Engineer: The target is a DUF4468 domain-containing protein: MKRLLTFTLLVFLSLFAFAQQKPEPFGLKLGISTKEETMNVIAKEGGRVVDSGYKVIKGDVVNPNVEGVVVRRLPVDNLVSATFWFFKGKLYKIEYLFPLSMEKEEFYMVYEQLKKKYGNPRRYVRPYLADGIAEWNFGDVRMSLIAPWVSRSMYLIYEHTPTAREVERSDQEVFDKETAKPKRGL

The starting design is an 89-residue minibinder: DPDEEALERFLRFVRRLVRDFEAALAASGASPDSRMGRRLRFLRALLRWLENDGRGGVEELSPADRRFLAIVMEDIFPEVLRAIERRRR

A model of the two together, with the target as the first chain:
């Protein structure tokens, strides 16, 4: 009886600790939310689309399966812009752009907010003598705060990692298909 | 002059980075060819270039590192580059 109750409590505590909450910026679910749902959320939050288009890969080849939408005015403190990336109409990546001073204060400010909300990162490198990196894994979602050692910009990236691998394959497939075509004028 | 103030702040910052990289490299025992050692070499060249009003001091940098210096000055810190260009006249 007591050992069964202890086992049940340990299993419960393990499940609770392992079921860490995935980041869902503005309620958006990486790998699930559609482009239409994402655009509705952007509008609701007062965001302004300032650019959009298909991903350009090497050789100026366009991948029509991957679309980016650049947005400003979202209610995130000190945000310069956000880019929302879609693969076949599903949101898989959000890139926030923040200003970064030489002292890197902006990195530490955002880092402490993320740490308070999500706990300790899996990987932490201070942005002084090296590139600043704080990385959290939530199963199939990775959240990364990146402050290059020489930059005026800092990035917060949310990525659905299985879809990101599909995008890499799609990029290669599209590139191979385009380079197999006969060149005009040859 | 805002560009001159930016250059002065940037110089103080680069000098501090050079000192701290030197101390960190010495304390770690890392090779001069490590990432830390290569970054220190870049920062030393950048500092020489800045202190010589953008005239030389980068001969030891690889072509890739010279391109990176150009990116740093042209794209990241253009106000500093403008101040250097004014001093060059």
């Amino acid at each position: 009886m007591k050992r069964l109750l202890t086992f049940t409590l340990l299993v419960f505590l393990s499940l609770f600790a392992f079921a860490q909450q995935k980041p869902e910026p503005f309620g958006l679910k990486l790998g699930i939310s559609t482009k239409e749902e994402t655009m509705n959320v952007i509008a609701k939050e007062g965001g302004r689309v300032v650019d959009s288009g298909y991903k350009v890969i090497k050789g100026d080849v366009v991948n029509p399966n991957v679309e980016g939408v650049v947005v400003r005015r979202l209610p995130v403190d000190n945000l310069v812009s956000a880019t929302f990336w879609f693969f076949k109409g599903k949101l898989y990546k959000i890139e926030y752009l923040f200003p970064l001073s030489m002292e890197k204060e902006e990195f530490y400010m955002v880092y402490e907010q993320l740490k308070k909300k999500y706990g300790n990162p899996r990987r932490y490198v201070r942005p002084y003598l090296a590139d600043g990196i704080a990385e959290w894994n939530f199963g199939d979602v990775r959240m990364s705060l990146i402050a290059p050692w020489v930059s005026r910009s800092m990035y917060l990236i949310y990525e659905h990692t299985p879809t990101a691998r599909e995008v890499e394959r799609s990029d290669q497939e599209v590139f191979d298909k385009e380079t197999a075509k006969p060149k005009r004028g040859l | 002059d805002p560009d001159e103030e930016a250059l002065e702040r940037f110089l103080r910052f680069v000098r501090r980075l050079v000192r701290d990289f030197e101390a960190a490299l010495a304390a770690s025992g890392a090779s001069p060819d490590s990432r830390m050692g290569r970054r220190l070499r870049f920062l030393r060249a950048l500092l020489r270039w800045l202190e010589n009003d953008g005239r030389g001091g980068v001969e030891e940098l690889s072509p890739a590192d010279r391109r990176f210096l150009a990116i740093v000055m042209e794209d990241i810190f253009p106000e500093v580059l403008r101040a250097i260009e004014r001093r060059r006249r």

Where do they meet?

Analyst: The binder's helices lie against target loops that present M102, Y128, L129, D131 and the stretch from W149 to R152. Every residue we number above 100 is the target's, and the rest are the binder's. All structures and binding changes here are computed predictions, not measurements.

Engineer: Call the best design so far the template. The first step pairs F13→L with E79→Y. F13 rests on M102, and E79 forms a salt bridge with R152. Is binding worse or better?

Analyst: Worse, by prediction, and no reliable pose emerges. Shrinking F13 or removing the acid could each be responsible.

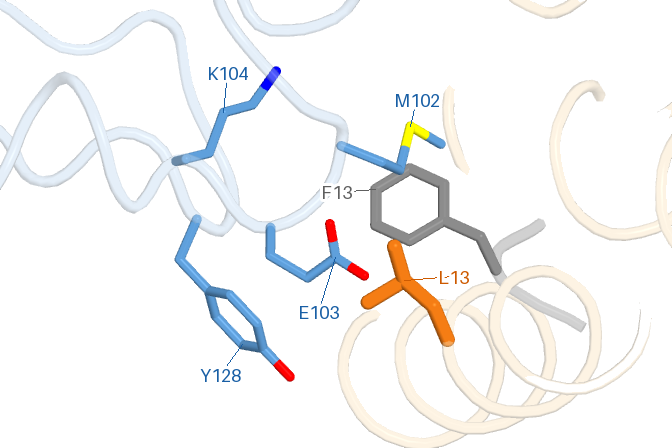
F13→L near target M102 and Y128, with the old side chain gray, the new one orange and target residues blue. Only one of the repeated predictions is pictured each time, with dashes for its possible hydrogen bonds; the discussion ignores those that don't recur across predictions.

Engineer: F77, in a binder loop, touches M102 and R152. Would replacing the template with the F77→L variant improve our hit?

Analyst: No, a predicted setback, with the binder's placement uncertain. Leucine may be too small to span both target residues.

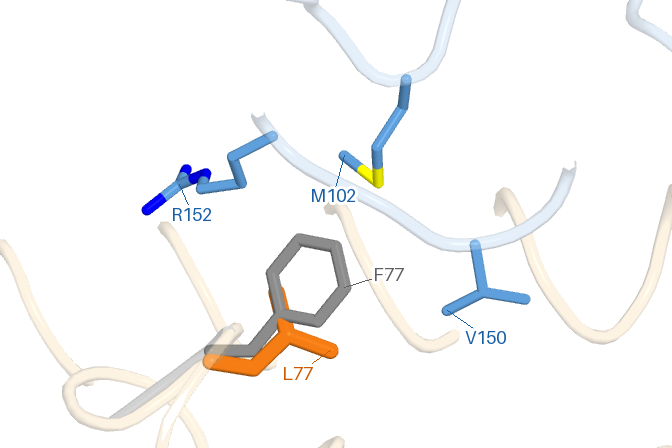
F77→L, overlaid on the earlier pose, with target M102, V150 and R152.

Engineer: F21 in helix 1 lies against L129 and W149. Is the F21→V variant tighter or looser than the template?

Analyst: Looser, as modelled, with no dependable pose. Valine is still hydrophobic but probably lacks the ring's reach.

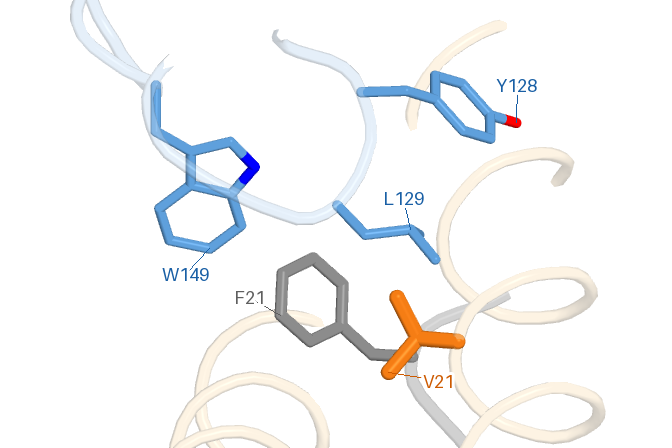
F21→V with target Y128, L129 and W149.

Engineer: L43 in helix 2 also touches W149. Does L43→Y bring stronger binding?

Analyst: No, predicted binding weakens and the docking is unclear. A bulky phenol may crowd the tryptophan. The starting design remains the template.

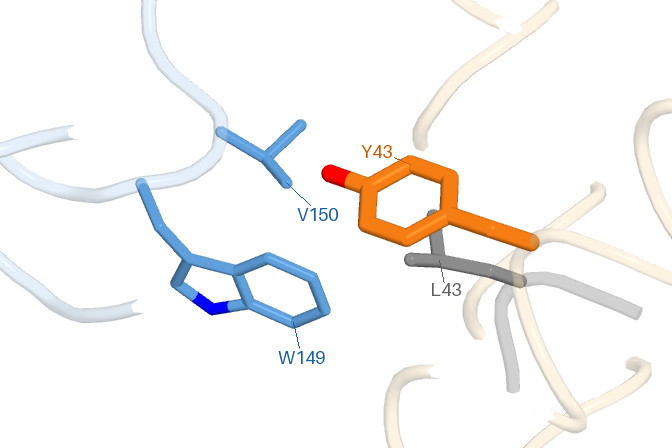
L43→Y with target W149 and V150.

Engineer: L17 in helix 1 leans on Y128. Quick check on L17→Q: gain, loss or wash?

Analyst: A computed gain, and this becomes the template. Q17 hydrogen-bonds to W149, while binder D20 picks up contact with L129. The amide plausibly gives the tryptophan's ring NH a partner that leucine cannot.

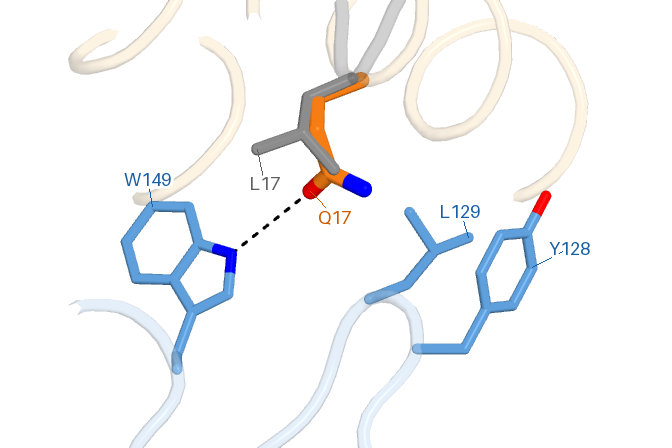
L17→Q with target Y128, L129 and W149.

Engineer: Next come F21→Q and R35→A. F21 contacts L129 and W149, while R35 in helix 2 has no lasting target contact. Worse or better?

Analyst: Far worse in the prediction, without a trustworthy pose. Losing the ring would fit the valine result, though R35→A may contribute.

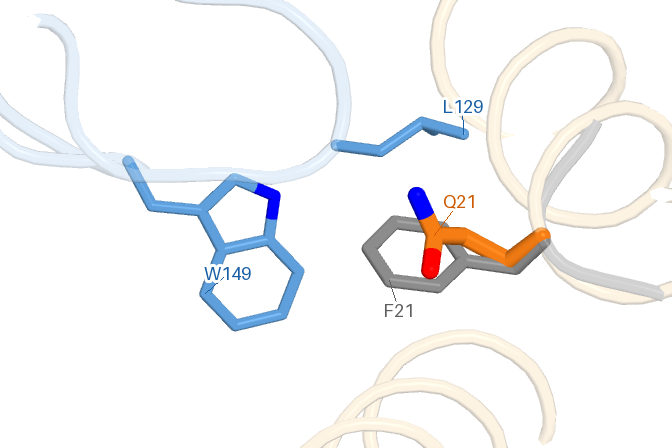
F21→Q, overlaid on the earlier pose, with target L129 and W149.

Engineer: F21→Y changes that same ring, alongside R9→K in helix 1, where R9 only grazes M102. Would this pair improve our hit?

Analyst: No, it is predicted to be a lateral change, so the template stays. K9 settles against M102. Y21 keeps the ring's contacts and hydrogen-bonds to W149 and the L129 backbone, but Q17 loses its bond to W149. The gains and the loss may cancel.

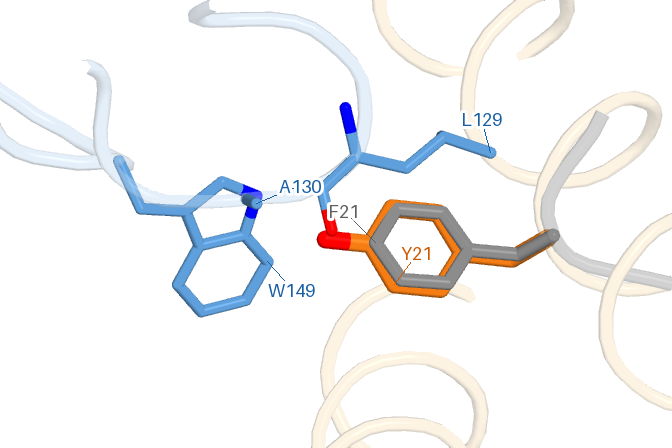
F21→Y with target L129, A130 and W149.

Engineer: Q17 bonds to W149. R39 in helix 2 lies against W149 and forms a salt bridge with D131. With Q17→I and R39→I, is binding tighter or looser?

Analyst: Much looser, as computed, with no clear pose. Isoleucine can make neither polar interaction, which likely matters, but this step cannot separate the swaps.

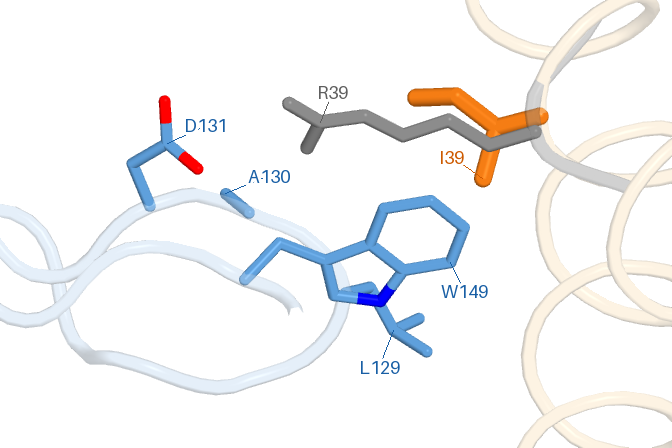
R39→I, overlaid on the earlier pose, with target L129, D131 and W149.

Engineer: Now L25→I in helix 1 and E79→D in helix 4. In this template, neither old residue holds a steady target contact. Does the pair bring stronger binding?

Analyst: Yes, much stronger predicted binding, and both swaps carry forward. D79 forms a salt bridge with R152, while I25 makes no regular contact. R39 gains a hydrogen bond to the L129 backbone, and binder F68 loses touch with V150. The shorter acid may position its charge better, though I25 could share the credit.

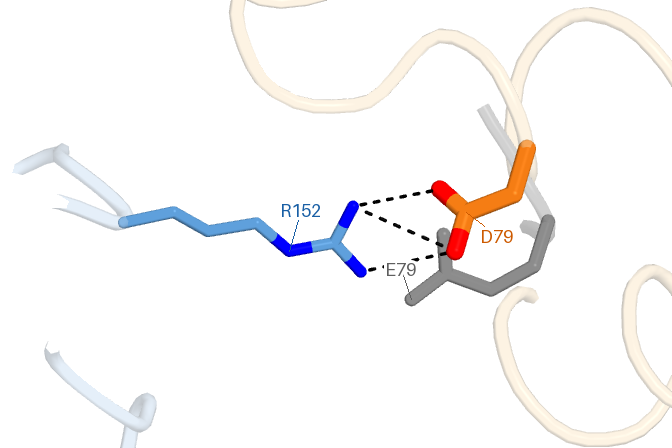
E79→D with target R152.

Engineer: V72 in helix 3 sits against V150. Is V72→K a gain, loss or wash?

Analyst: A large predicted loss, leaving the pose unresolved. Pressing a long, charged side chain against a hydrophobic valine is probably costly.

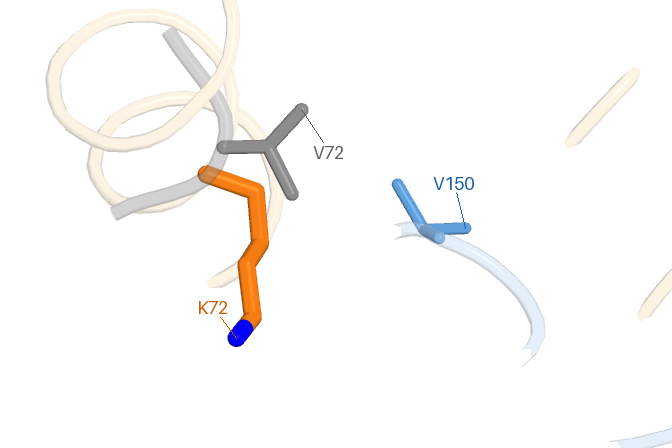
V72→K with target V150.

Engineer: D79 pairs with R152. Is binding worse or better with D79→N?

Analyst: Far worse, as modelled, and no convincing complex forms. Asparagine has nearly the same shape without the charge, which suggests that the charge matters.

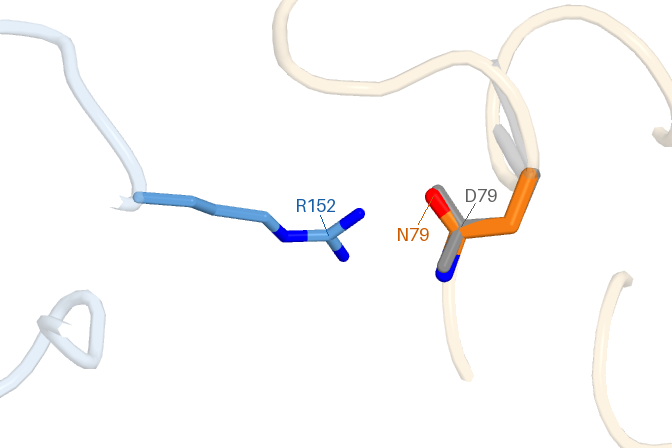
D79→N, overlaid on the earlier pose, with target R152.

Engineer: D20 in helix 1 hydrogen-bonds to Y128 and nestles against it and L129. Would adopting D20→Y improve our hit?

Analyst: No, a major setback is expected, and the placement is unreliable. Tyrosine may be too large to fit there and preserve the bond.

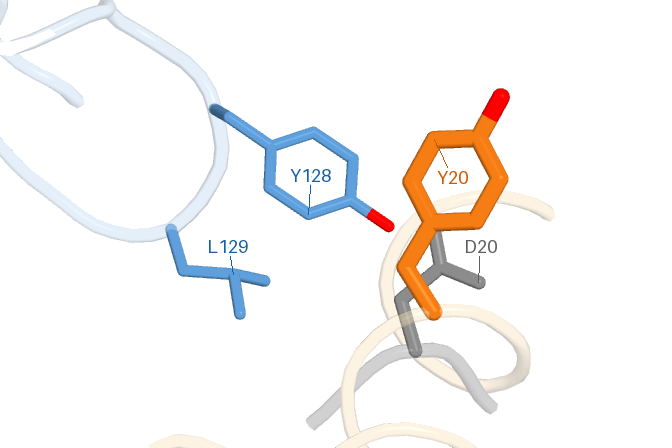
D20→Y with target Y128 and L129.

Engineer: R39 now engages D131, W149 and the L129 backbone. Is the R39→L variant tighter or looser?

Analyst: Far looser by prediction, with no settled pose. Leucine can mimic part of arginine's hydrocarbon stem, so the missing charged, hydrogen-bonding tip is the likely cause.

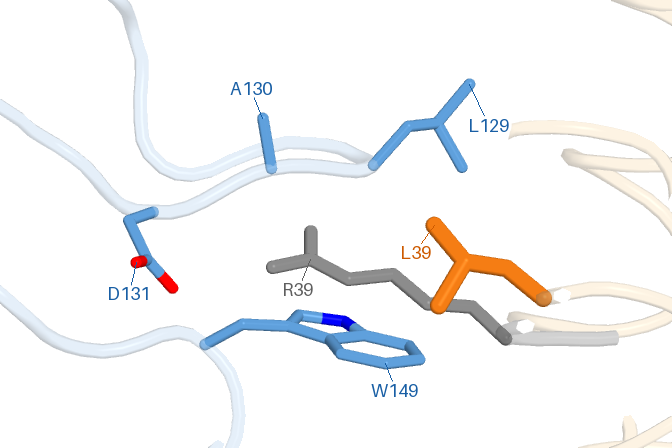
R39→L with target L129, D131 and W149.

Engineer: F13 rests on M102. Does F13→N bring stronger binding than the template has?

Analyst: No, computed binding weakens sharply. N13 still touches M102, so the contacts alone don't explain it. A small polar amide presumably covers methionine less well than an aromatic ring.

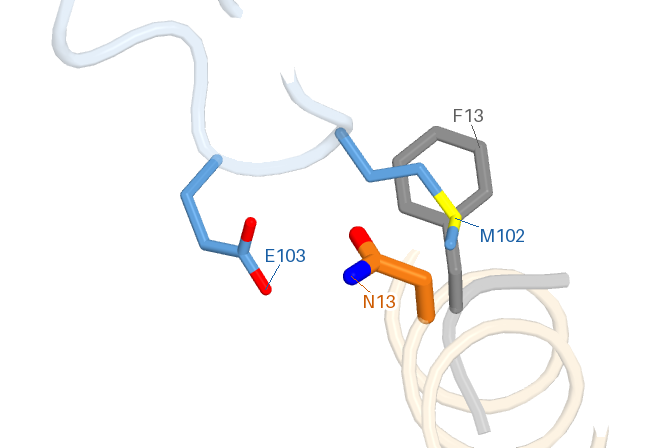
F13→N with target M102 and E103.

Engineer: M73 in helix 3 has no persistent target contact. Quick check on M73→L: gain, loss or wash?

Analyst: A predicted gain, and L73 joins the template. It makes no steady contact either, so the interface offers no explanation. Better packing within the binder is one possibility.

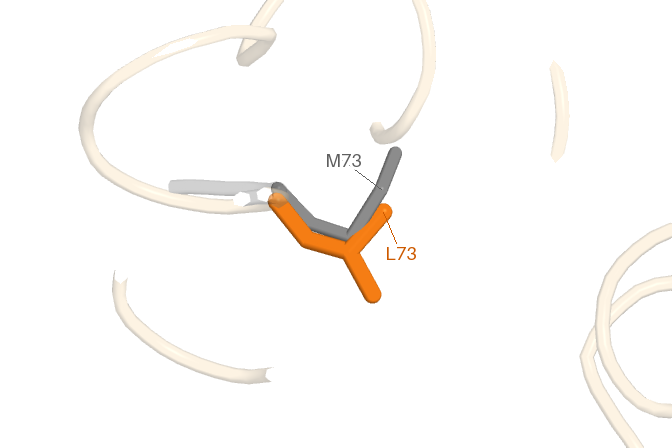
M73→L, with no target residue close enough to be drawn.

Engineer: V18 in helix 1 and L69 in helix 3 also lack stable target contacts. Is binding worse or better with V18→I and L69→F?

Analyst: Better, as computed, and both are kept. Neither new residue engages the target consistently. Larger hydrophobic side chains might brace the helices, but that is conjecture, and neither swap is tested alone.

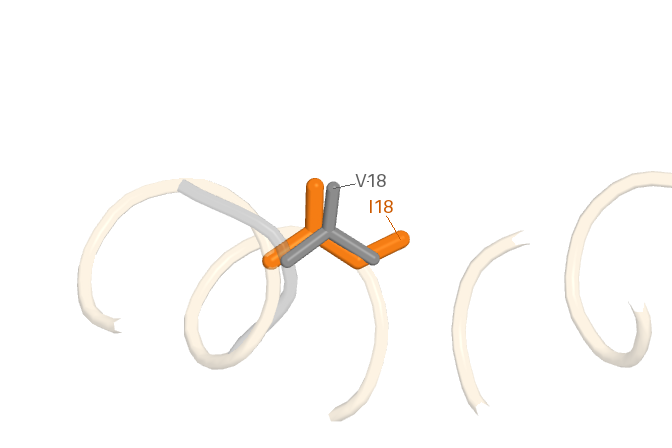
V18→I, with no target residue close enough to be drawn.

Engineer: Back to D79 and its salt bridge with R152. Would moving to D79→I improve our hit?

Analyst: No, a severe predicted setback, with no credible pose. As with asparagine, the likely problem is that R152 loses its charge partner.

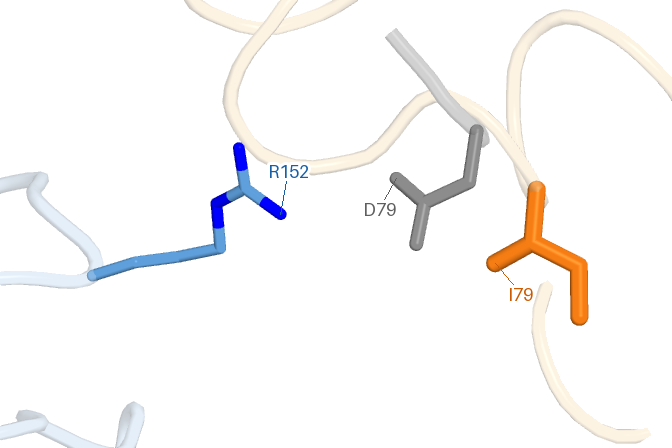
D79→I with target R152.

Engineer: R9 just brushes M102. I76 in helix 3 contacts S151 and R152, with a backbone hydrogen bond to R152. With R9→V and I76→F, is binding tighter or looser?

Analyst: Much looser in the prediction. V9 still only skims M102. F76 keeps the S151 contact and the backbone bond but no longer packs against R152. F68's contact with V150, present again in the template, is also lost. The ring may fit poorly here, though R9→V cannot be cleared.

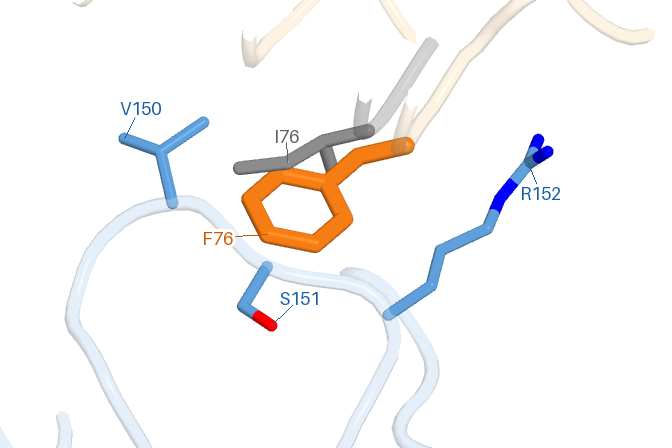
I76→F with target V150, S151 and R152.

Engineer: Which design comes out best overall?

Analyst: The one carrying L17→Q, V18→I, L25→I, L69→F, M73→L and E79→D. It has a confidently modelled interface and is predicted to bind far better than the start: DPDEEALERFLRFVRRQIRDFEAAIAASGASPDSRMGRRLRFLRALLRWLENDGRGGVEELSPADRRFFAIVLEDIFPDVLRAIERRRR

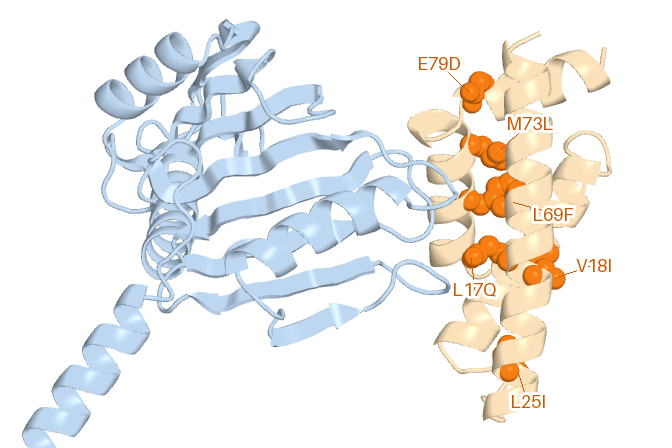
The final complex, with the target pale blue, the binder pale orange and side chains that differ from the start as orange spheres.

Engineer: So what does this target want from a binder?

Analyst: The predictions favor hydrophobic cover for its loops: phenylalanines at binder positions 13 and 77 against M102, an aromatic ring at 21 against L129 and W149, and aliphatic side chains at 43, 72 and probably 76. F10, F42 and F68 also touch the target in the final design, but no swap tests them.

They also favor well-placed polar partners: glutamine at 17 for W149 and the Y128 backbone, aspartate at 20 for Y128, arginine at 39 for D131 and the L129 backbone, and aspartate at 79 for R152. Hydrophobic swaps away from the interface, such as leucine at 73, can help too.

They argue against removing the charge at 39 or 79, shrinking the contact rings, putting tyrosine at 20 or 43, or placing lysine against V150.